# Designing a minibinder for an Orbaceae Sel1 repeat protein

A tyrosine, able to offer both an aromatic face and a hydrogen bond, sits among leucines, isoleucines and charged side chains on a largely helical surface of this Sel1 repeat family protein from Orbaceae. The target sequence may be just one domain of the protein.

Target: MLFQQGDHYKDNEFKKINKLTEYRKSLTPEDLKLAIDYAEIMAEHSSIIGILRVTEAYLYGLGREQDPVKAYAWSLLSDYAKQKIIESDNNLAWYYYQLSPVWEYNKEIQTRLEQILTPVQKQALKMS

Starting minibinder, 83 residues: MSELLAKLMEYPEAAREVRRRGLKDEEEIKEVVKKVVLKEIRKDIKEMGLDEEKKKRLTKIVFKQLFPDMSDEEAEEFLRRVE

Modelled complex:
């Protein structure tokens, strides 16, 4: 409830997000934790989907203990992942990057966390 | 269609295969994407040091999170078929 989702999603995208949310609620804590362990592997390989899942996990306490500082730290990887896609295949990456709502959602979360974290917390995380 | 585009961005092998075959039908594109995604899930999960039951369970969980429109039965059938 700390963060509201933007209204950029269509009815179909909202239904898919709702289905994913309900499925994640149906998982045991152990299975949800394992799913986030996997999402971290995706994120470490610059997957924007993985980065979103790990960011959400720390933001909302899903398979991880809630920790908005860690959520912000993971969300910062979205900028690095964008840069790697641009460098790897300009024509294809450019096309898909412009159409992916996952990037916009990641940036919305990052921006909202920047509004609530202290300058000291943000600076410490950006020094990597 | 926007979720398929995100997956094609994340899984360049799928994007190359779709382009190579000249696929235009959404369902054919989804099939290629699902197969490539499942291959990568299985590869990554092998490295997690889990017992076989947990590997099988996690594979289904991750697959369903990436394709939330699939019913439980559809996901299990796909996982069985593509082994």
């Amino acid at each position: 409830m700390l963060f509201q989702q933007g209204d950029h999603y269509k009815d179909n995208e909202f239904k898919k997000i709702n289905k994913l949310t309900e499925y994640r609620k149906s998982l045991t804590p152990e299975d949800l934790k394992l799913a986030i362990d996997y999402a971290e592997i995706m994120a470490e390989h610059s997957s924007i989907i993985g980065i979103l899942r790990v960011t959400e996990a720390y933001l909302y306490g899903l398979g991880r203990e809630q920790d908005p500082v860690k959520a912000y730290a993971w969300s910062l990887l979205s900028d690095y992942a964008k840069q790697k896609i641009i460098e790897s295949d300009n024509n294809l990456a450019w096309y898909y990057y412009q159409l992916s709502p996952v990037w916009e959602y990641n940036k919305e979360i990052q921006t909202r966390l920047e509004q609530i974290l202290t300058p000291v917390q943000k600076q410490a995380l950006k020094m990597s | 269609m926007s979720e398929l585009l995100a997956k094609l961005m994340e899984y360049p092998e799928a994007a190359r295969e779709v382009r190579r075959r000249g696929l235009k039908d959404e369902e054919e594109i989804k099939e290629v994407v699902k197969k490539v995604v499942l291959k990568e899930i299985r590869k990554d999960i092998k490295e997690m040091g889990l017992d076989e039951e947990k590997k099988k369970r996690l594979t289904k969980i991750v697959f369903k999170q990436l394709f939330p429109d699939m019913s439980d039965e559809e996901a299990e059938e796909f996982l069985r078929r593509v082994e």

That tyrosine, the target's Tyr38, met the binder's third and fourth helices, while the binder's first helix lay against target Ser47, Ile49 and Tyr96. Nothing here was measured: the structures were computed, and each change in binding reflects a prediction model's assessment of the interface. Every mutant was built on the best design so far and compared with it, and all replacements were in the binder.

## 1. L5M, M48K and L58I

Predicted affinity was far lower, and the starting design stayed. The mutant could not be placed reliably, so its contacts were unknown. Binder Leu5 had rested against target Tyr96, Met48 against target Asp37, Tyr38 and Ile41, and Leu58 against target Leu34 and Ala35. Adding charge or changing shape on these mostly nonpolar surfaces may have spoiled the fit.

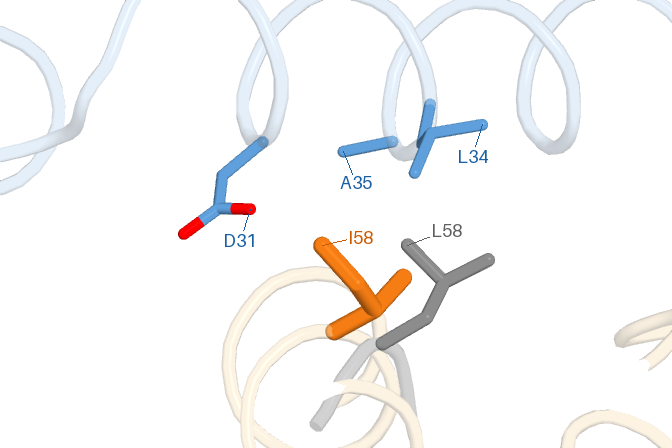
L58I beside target Asp31, Leu34 and Ala35, with the old side chain in gray, the new one in orange and target residues in blue. Each close-up shows one of several predicted models, with close polar atoms joined by dashes; the text follows the consensus of the predictions, so the two can differ.

## 2. E10V and L58M

This pair was expected to hurt badly and was dropped. Glu10, in the binder's first helix, had hydrogen-bonded to target Ser47 and the backbone of Ile48. Valine's side chain cannot form such bonds, and it touched only Ile49. Binder Met58 kept target Leu34 but lost Ala35. The binder also shifted, and its Lys54 lost a salt bridge to target Glu30.

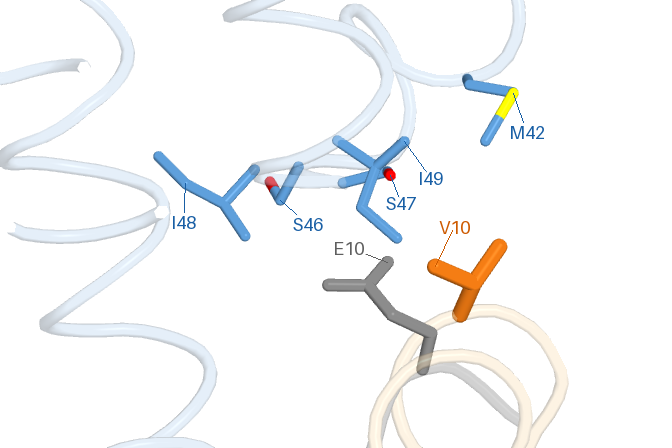
E10V with target Ser46, Ser47, Ile48 and Ile49.

## 3. L5N and R16E

Predicted affinity rose, making this the best design so far. Binder Asn5 kept the leucine's contact with target Tyr96, reached Leu99 and Ser100, and hydrogen-bonded to the Leu99 backbone, as an amide is well suited to do. In the binder's second helix, Arg16 had lacked a steady partner, whereas Glu16 met target Leu92. Binder Ala15 and Arg19 joined it there, and Ala15 also reached Tyr96. Either replacement could have driven the gain.

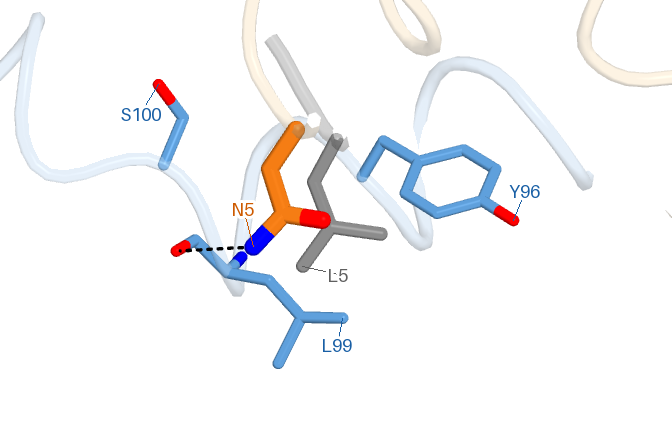
L5N with target Tyr96, Leu99 and Ser100.

## 4. E10H, V62Y and Q65I

The three together lowered predicted affinity and were not kept. Binder His10 preserved the hydrogen bond to the target's Ile48 backbone but lost the one to Ser47. In the fourth helix, Tyr62 spread beyond target Tyr38 to Ala35, Ala39 and Met42, while Ile65 kept glutamine's contacts with target Leu20 and Tyr23. The wider coverage may not have made up for the missing bond.

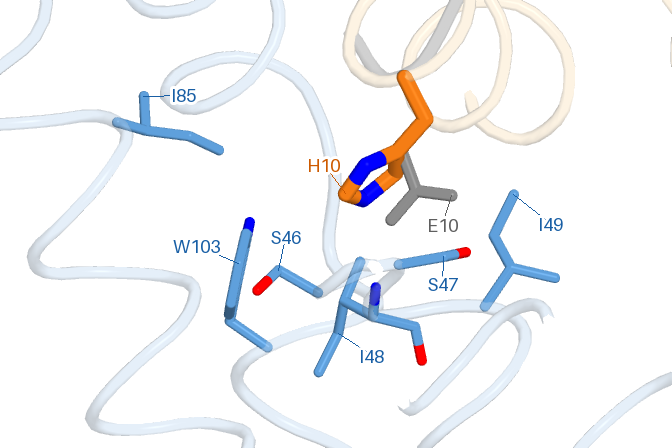
E10H with target Ser47, Ile48, Ile49 and Trp103.

## 5. E10V and V62L

A large fall in predicted affinity ruled this mutant out. Binder Val10 again gave up both hydrogen bonds, and Asn5 lost its bond to the target's Leu99 backbone. Binder Leu62 simply took over valine's contact with target Tyr38, so a loosened first helix seemed the likelier cause.

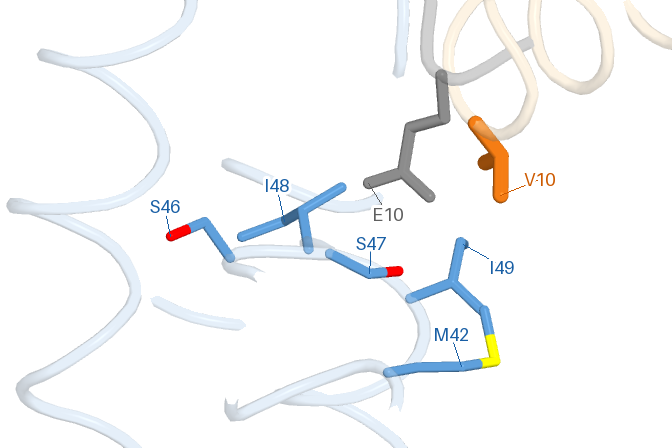
E10V near target Met42, Ser47, Ile48 and Ile49.

## 6. E10F and K64Y

These replacements were expected to hurt severely and were discarded. Binder Phe10 lay against target Ile48 and Ile49 without glutamate's hydrogen bonds, and Asn5 came away from target Leu99 and Ser100. In the fourth helix, Tyr64 kept lysine's contact with target Tyr23 and added a hydrogen bond to Lys19, apparently too little to compensate.

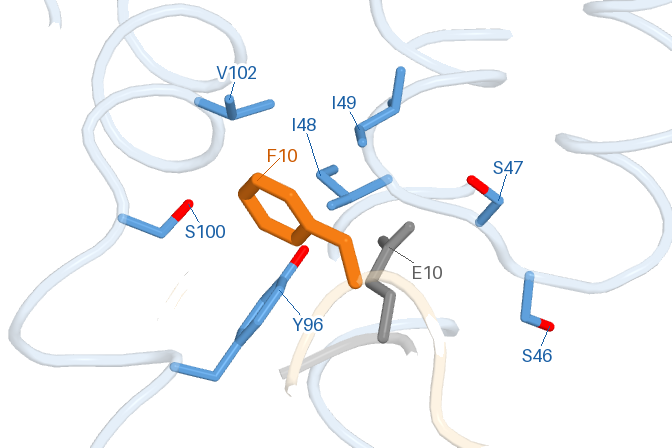
E10F with target Ser47, Ile48, Ile49 and Val102.

## 7. I41D and K54Y

Predicted affinity was lower, so neither replacement was carried forward. Binder Ile41, in the third helix, had only grazed target Tyr38. Aspartate hydrogen-bonded to it, but binder Asp44 lost its own bond to that tyrosine, making this an exchange. Binder Tyr54 surrendered lysine's salt bridge to target Glu30 and merely brushed Leu34, probably a poor trade on an acidic patch.

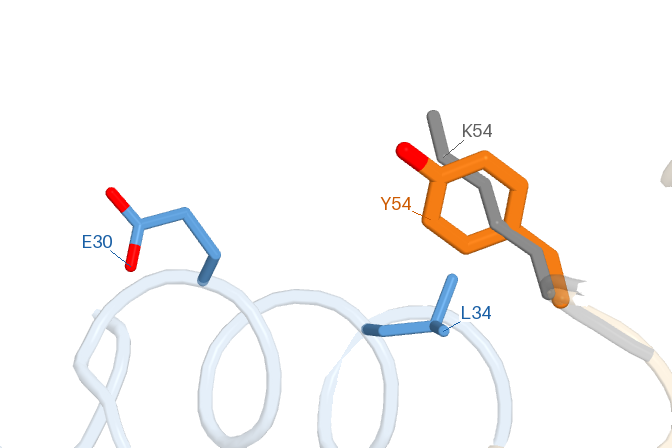
K54Y with target Glu30 and Leu34.

## 8. S2E, N5F and E16K

This combination was expected to hurt and was set aside. Near the binder's N-terminus, Glu2 lost serine's hydrogen bond to target Glu13, perhaps through charge repulsion, and its contact with Pro101. Binder Phe5 met only target Gln98, abandoning Tyr96, Leu99 and Ser100. Binder Lys16 found no lasting partner, and Ala15 left target Leu92 and Tyr96.

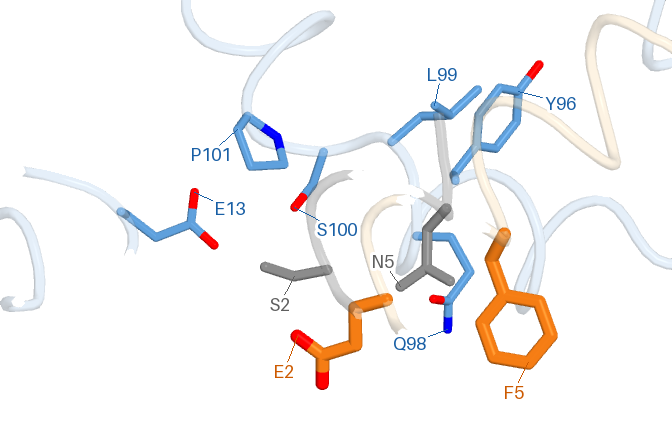
N5F and S2E with target Glu13, Tyr96, Gln98, Leu99, Ser100 and Pro101.

## 9. E10L and L58V

The mutant had lower predicted affinity and was not adopted. Binder Leu10 still touched target Ser47 and Ile49 but made no hydrogen bonds, suggesting that filling the space was not enough. The smaller Val58 remained against target Leu34, while binder Asp44 lost its hydrogen bond to target Tyr38.

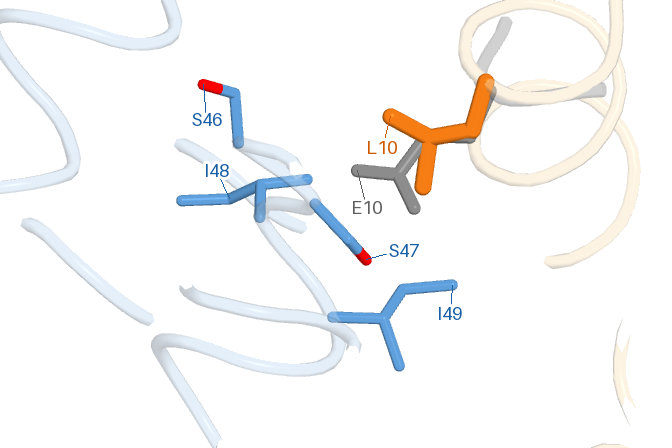
E10L with target Ser46, Ser47, Ile48 and Ile49.

## 10. L8E, E16K and L50R

Predicted affinity dropped sharply, and the best design so far stood. Binder Leu8 had rested on target Tyr96, Glu16 had met Leu92, and Leu50, in a binder loop, had skimmed Leu34. None of the new side chains held a steady contact, and binder Asn5 lost target Leu99 and Ser100. Charged groups probably substituted poorly for leucine against these nonpolar surfaces.

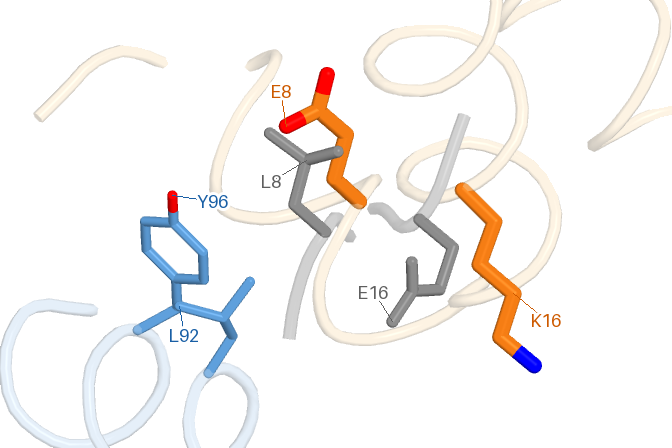
L8E and E16K with target Leu92 and Tyr96.

## 11. L8F, I41E and R57D

The set was expected to hurt greatly and was rejected. No trustworthy arrangement of the complex emerged. Binder Arg57, in the fourth helix, had formed salt bridges with target Glu30 and Asp31, which would likely repel an aspartate. The larger ring at binder position 8, near target Tyr96, or the charge at 41, near Tyr38, could also have contributed.

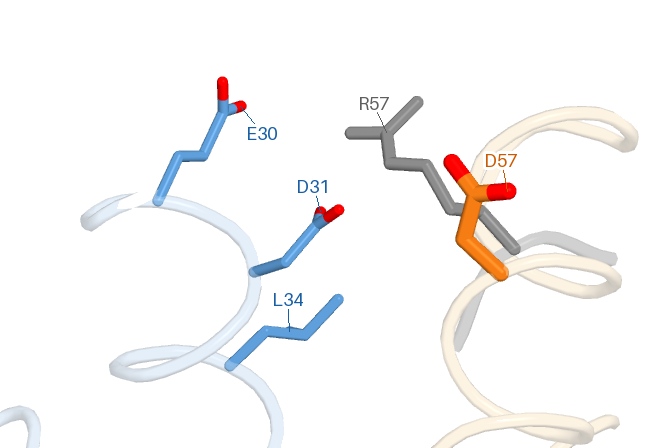
R57D with target Glu30, Asp31 and Leu34.

## 12. A6Y, K7M and M9F

Lower predicted affinity kept these first-helix replacements out. Binder Met9 had nestled among target Ile85, Tyr96, Tyr97 and Trp103, but the stiffer phenylalanine reached only Ile85 and Ala93. Binder Tyr6 traded target Val102 for Ile49 and Tyr97, and Met7, like lysine, hardly met Ile49. The new rings may have crowded the helix, since binder Asn5 also lost target Leu99 and Ser100.

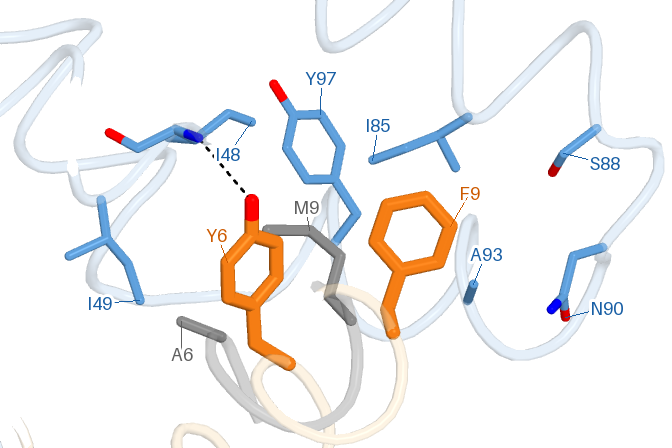
M9F and A6Y with target Ile49, Ile85, Ala93 and Tyr97.

## 13. E3Y and R57F

Predicted affinity was much lower, and the pair was abandoned. The model found no dependable placement from which to read contacts. Binder Glu3 had touched target Lys16, and Arg57 had paired with target Glu30 and Asp31. Phenylalanine cannot form those salt bridges, a plausible but unisolated cause.

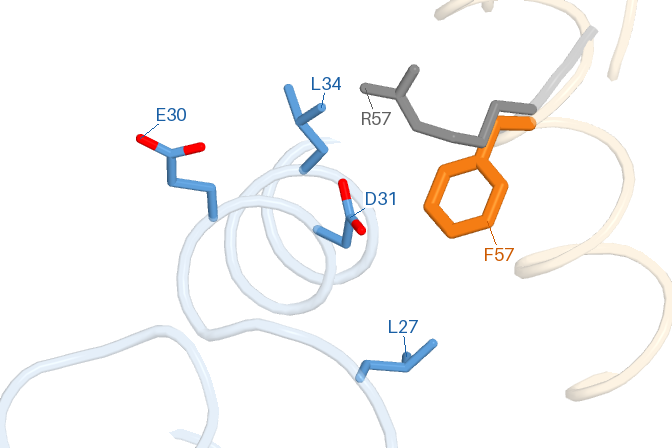
R57F with target Leu27, Glu30, Asp31 and Leu34.

## 14. E3D, K7L and P68I

These replacements were expected to help, and the mutant became the best design so far. Binder Asp3 left target Lys16 to hydrogen-bond with Ser100 and touch Pro101. Binder Leu7 settled against target Ile49, a nonpolar match that lysine had only grazed. In the loop after the fourth helix, Ile68 kept proline's contacts with target Lys19 and Leu20 and added Lys16 and Tyr23. The gain came although binder Arg57 lost its bridge to target Glu30 and Met48 left Tyr38. No replacement could be credited alone.

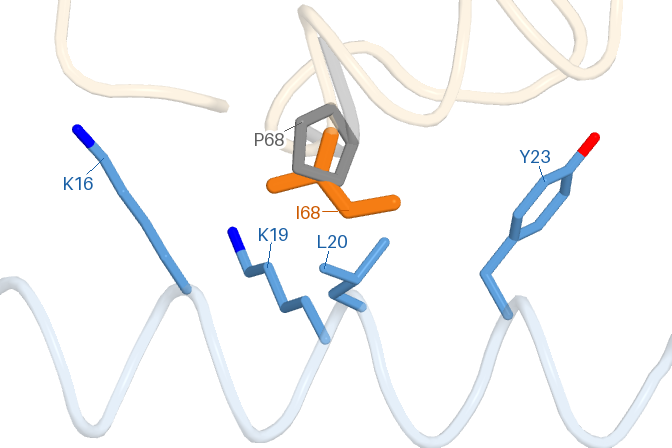
P68I with target Lys16, Lys19, Leu20 and Tyr23.

## 15. V62A and Q65E

Predicted affinity was essentially unchanged, and the pair was not retained. Binder Ala62 still touched target Tyr38. Binder Glu65 kept target Leu20 and Tyr23 and gained salt bridges to Arg24 and Arg53. The contacts did not explain why these brought no benefit, though the smaller alanine may have offset them.

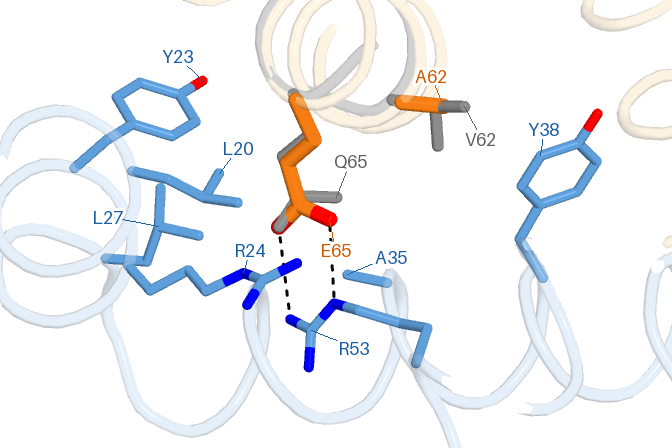
Q65E and V62A with target Leu20, Tyr23, Arg24, Tyr38 and Arg53.

## 16. D3R, M9Y and M48R

Together these were expected to hurt, and they were left out. Binder Arg3 lost aspartate's hold on target Ser100 and Pro101, only skimming Lys16. Binder Tyr9 kept target Ile85, Tyr96 and Tyr97 and gained Ile48 and Ala93, but lost Trp103. Binder Arg48 still met target Ile41, now placing a charge by a nonpolar side chain. Any of these could have been costly.

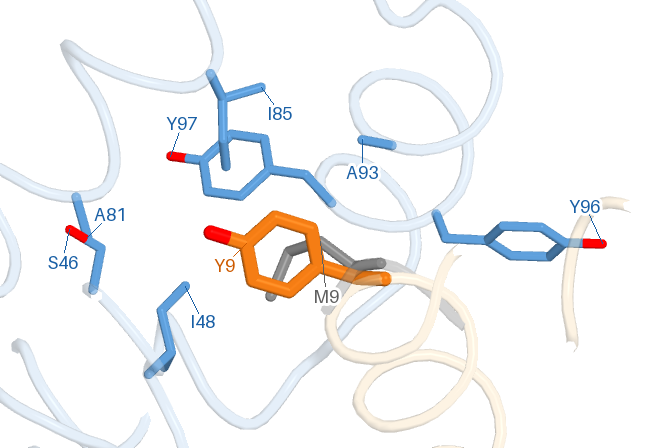
M9Y with target Ile48, Ile85, Ala93, Tyr96 and Tyr97.

## The final design

Mutant 14 was the best overall, carrying E3D, L5N, K7L, R16E and P68I. Its predicted affinity was far higher than the starting design's, and its interface was modelled with confidence.

Final sequence: MSDLNALLMEYPEAAEEVRRRGLKDEEEIKEVVKKVVLKEIRKDIKEMGLDEEKKKRLTKIVFKQLFIDMSDEEAEEFLRRVE

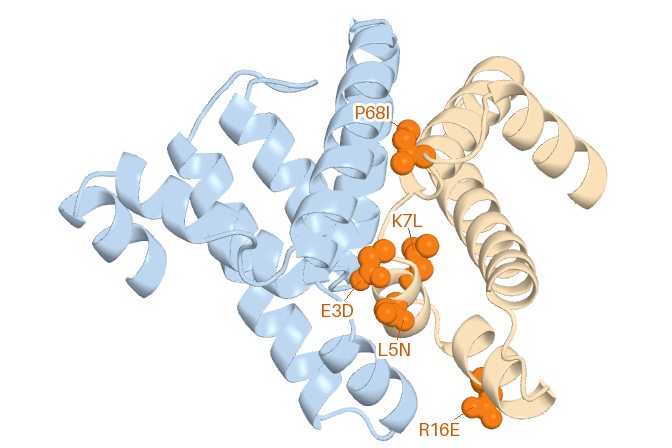
The final complex, with the target in pale blue, the binder in pale orange and side chains that differ from the start as orange spheres.

## What this target wants

Because replacements always came in groups, these preferences are inferences. Around the binder's first helix, the predictions favored glutamate at position 10, bonded to target Ser47 and the Ile48 backbone, and flexible methionine at 9 among target Ile85, Tyr96, Tyr97 and Trp103. They also favored short polar side chains at 3 and 5 near target Ser100, and leucines at 7 and 8 against target Ile49 and Tyr96.

Farther along, they favored binder Asp44 bonded to target Tyr38, with nonpolar side chains at 45, 48, 58 and 62 covering the target's Leu34 to Ile41 surface. Positive charges at binder 54 and 57 suited target Glu30 and Asp31, and isoleucine at 68 suited target Leu20 and Tyr23.

The predictions argued against mutants that replaced binder Glu10, removed the positive charge at 54 or 57, put aromatic rings in the first helix, or placed a charge at 8 or 48.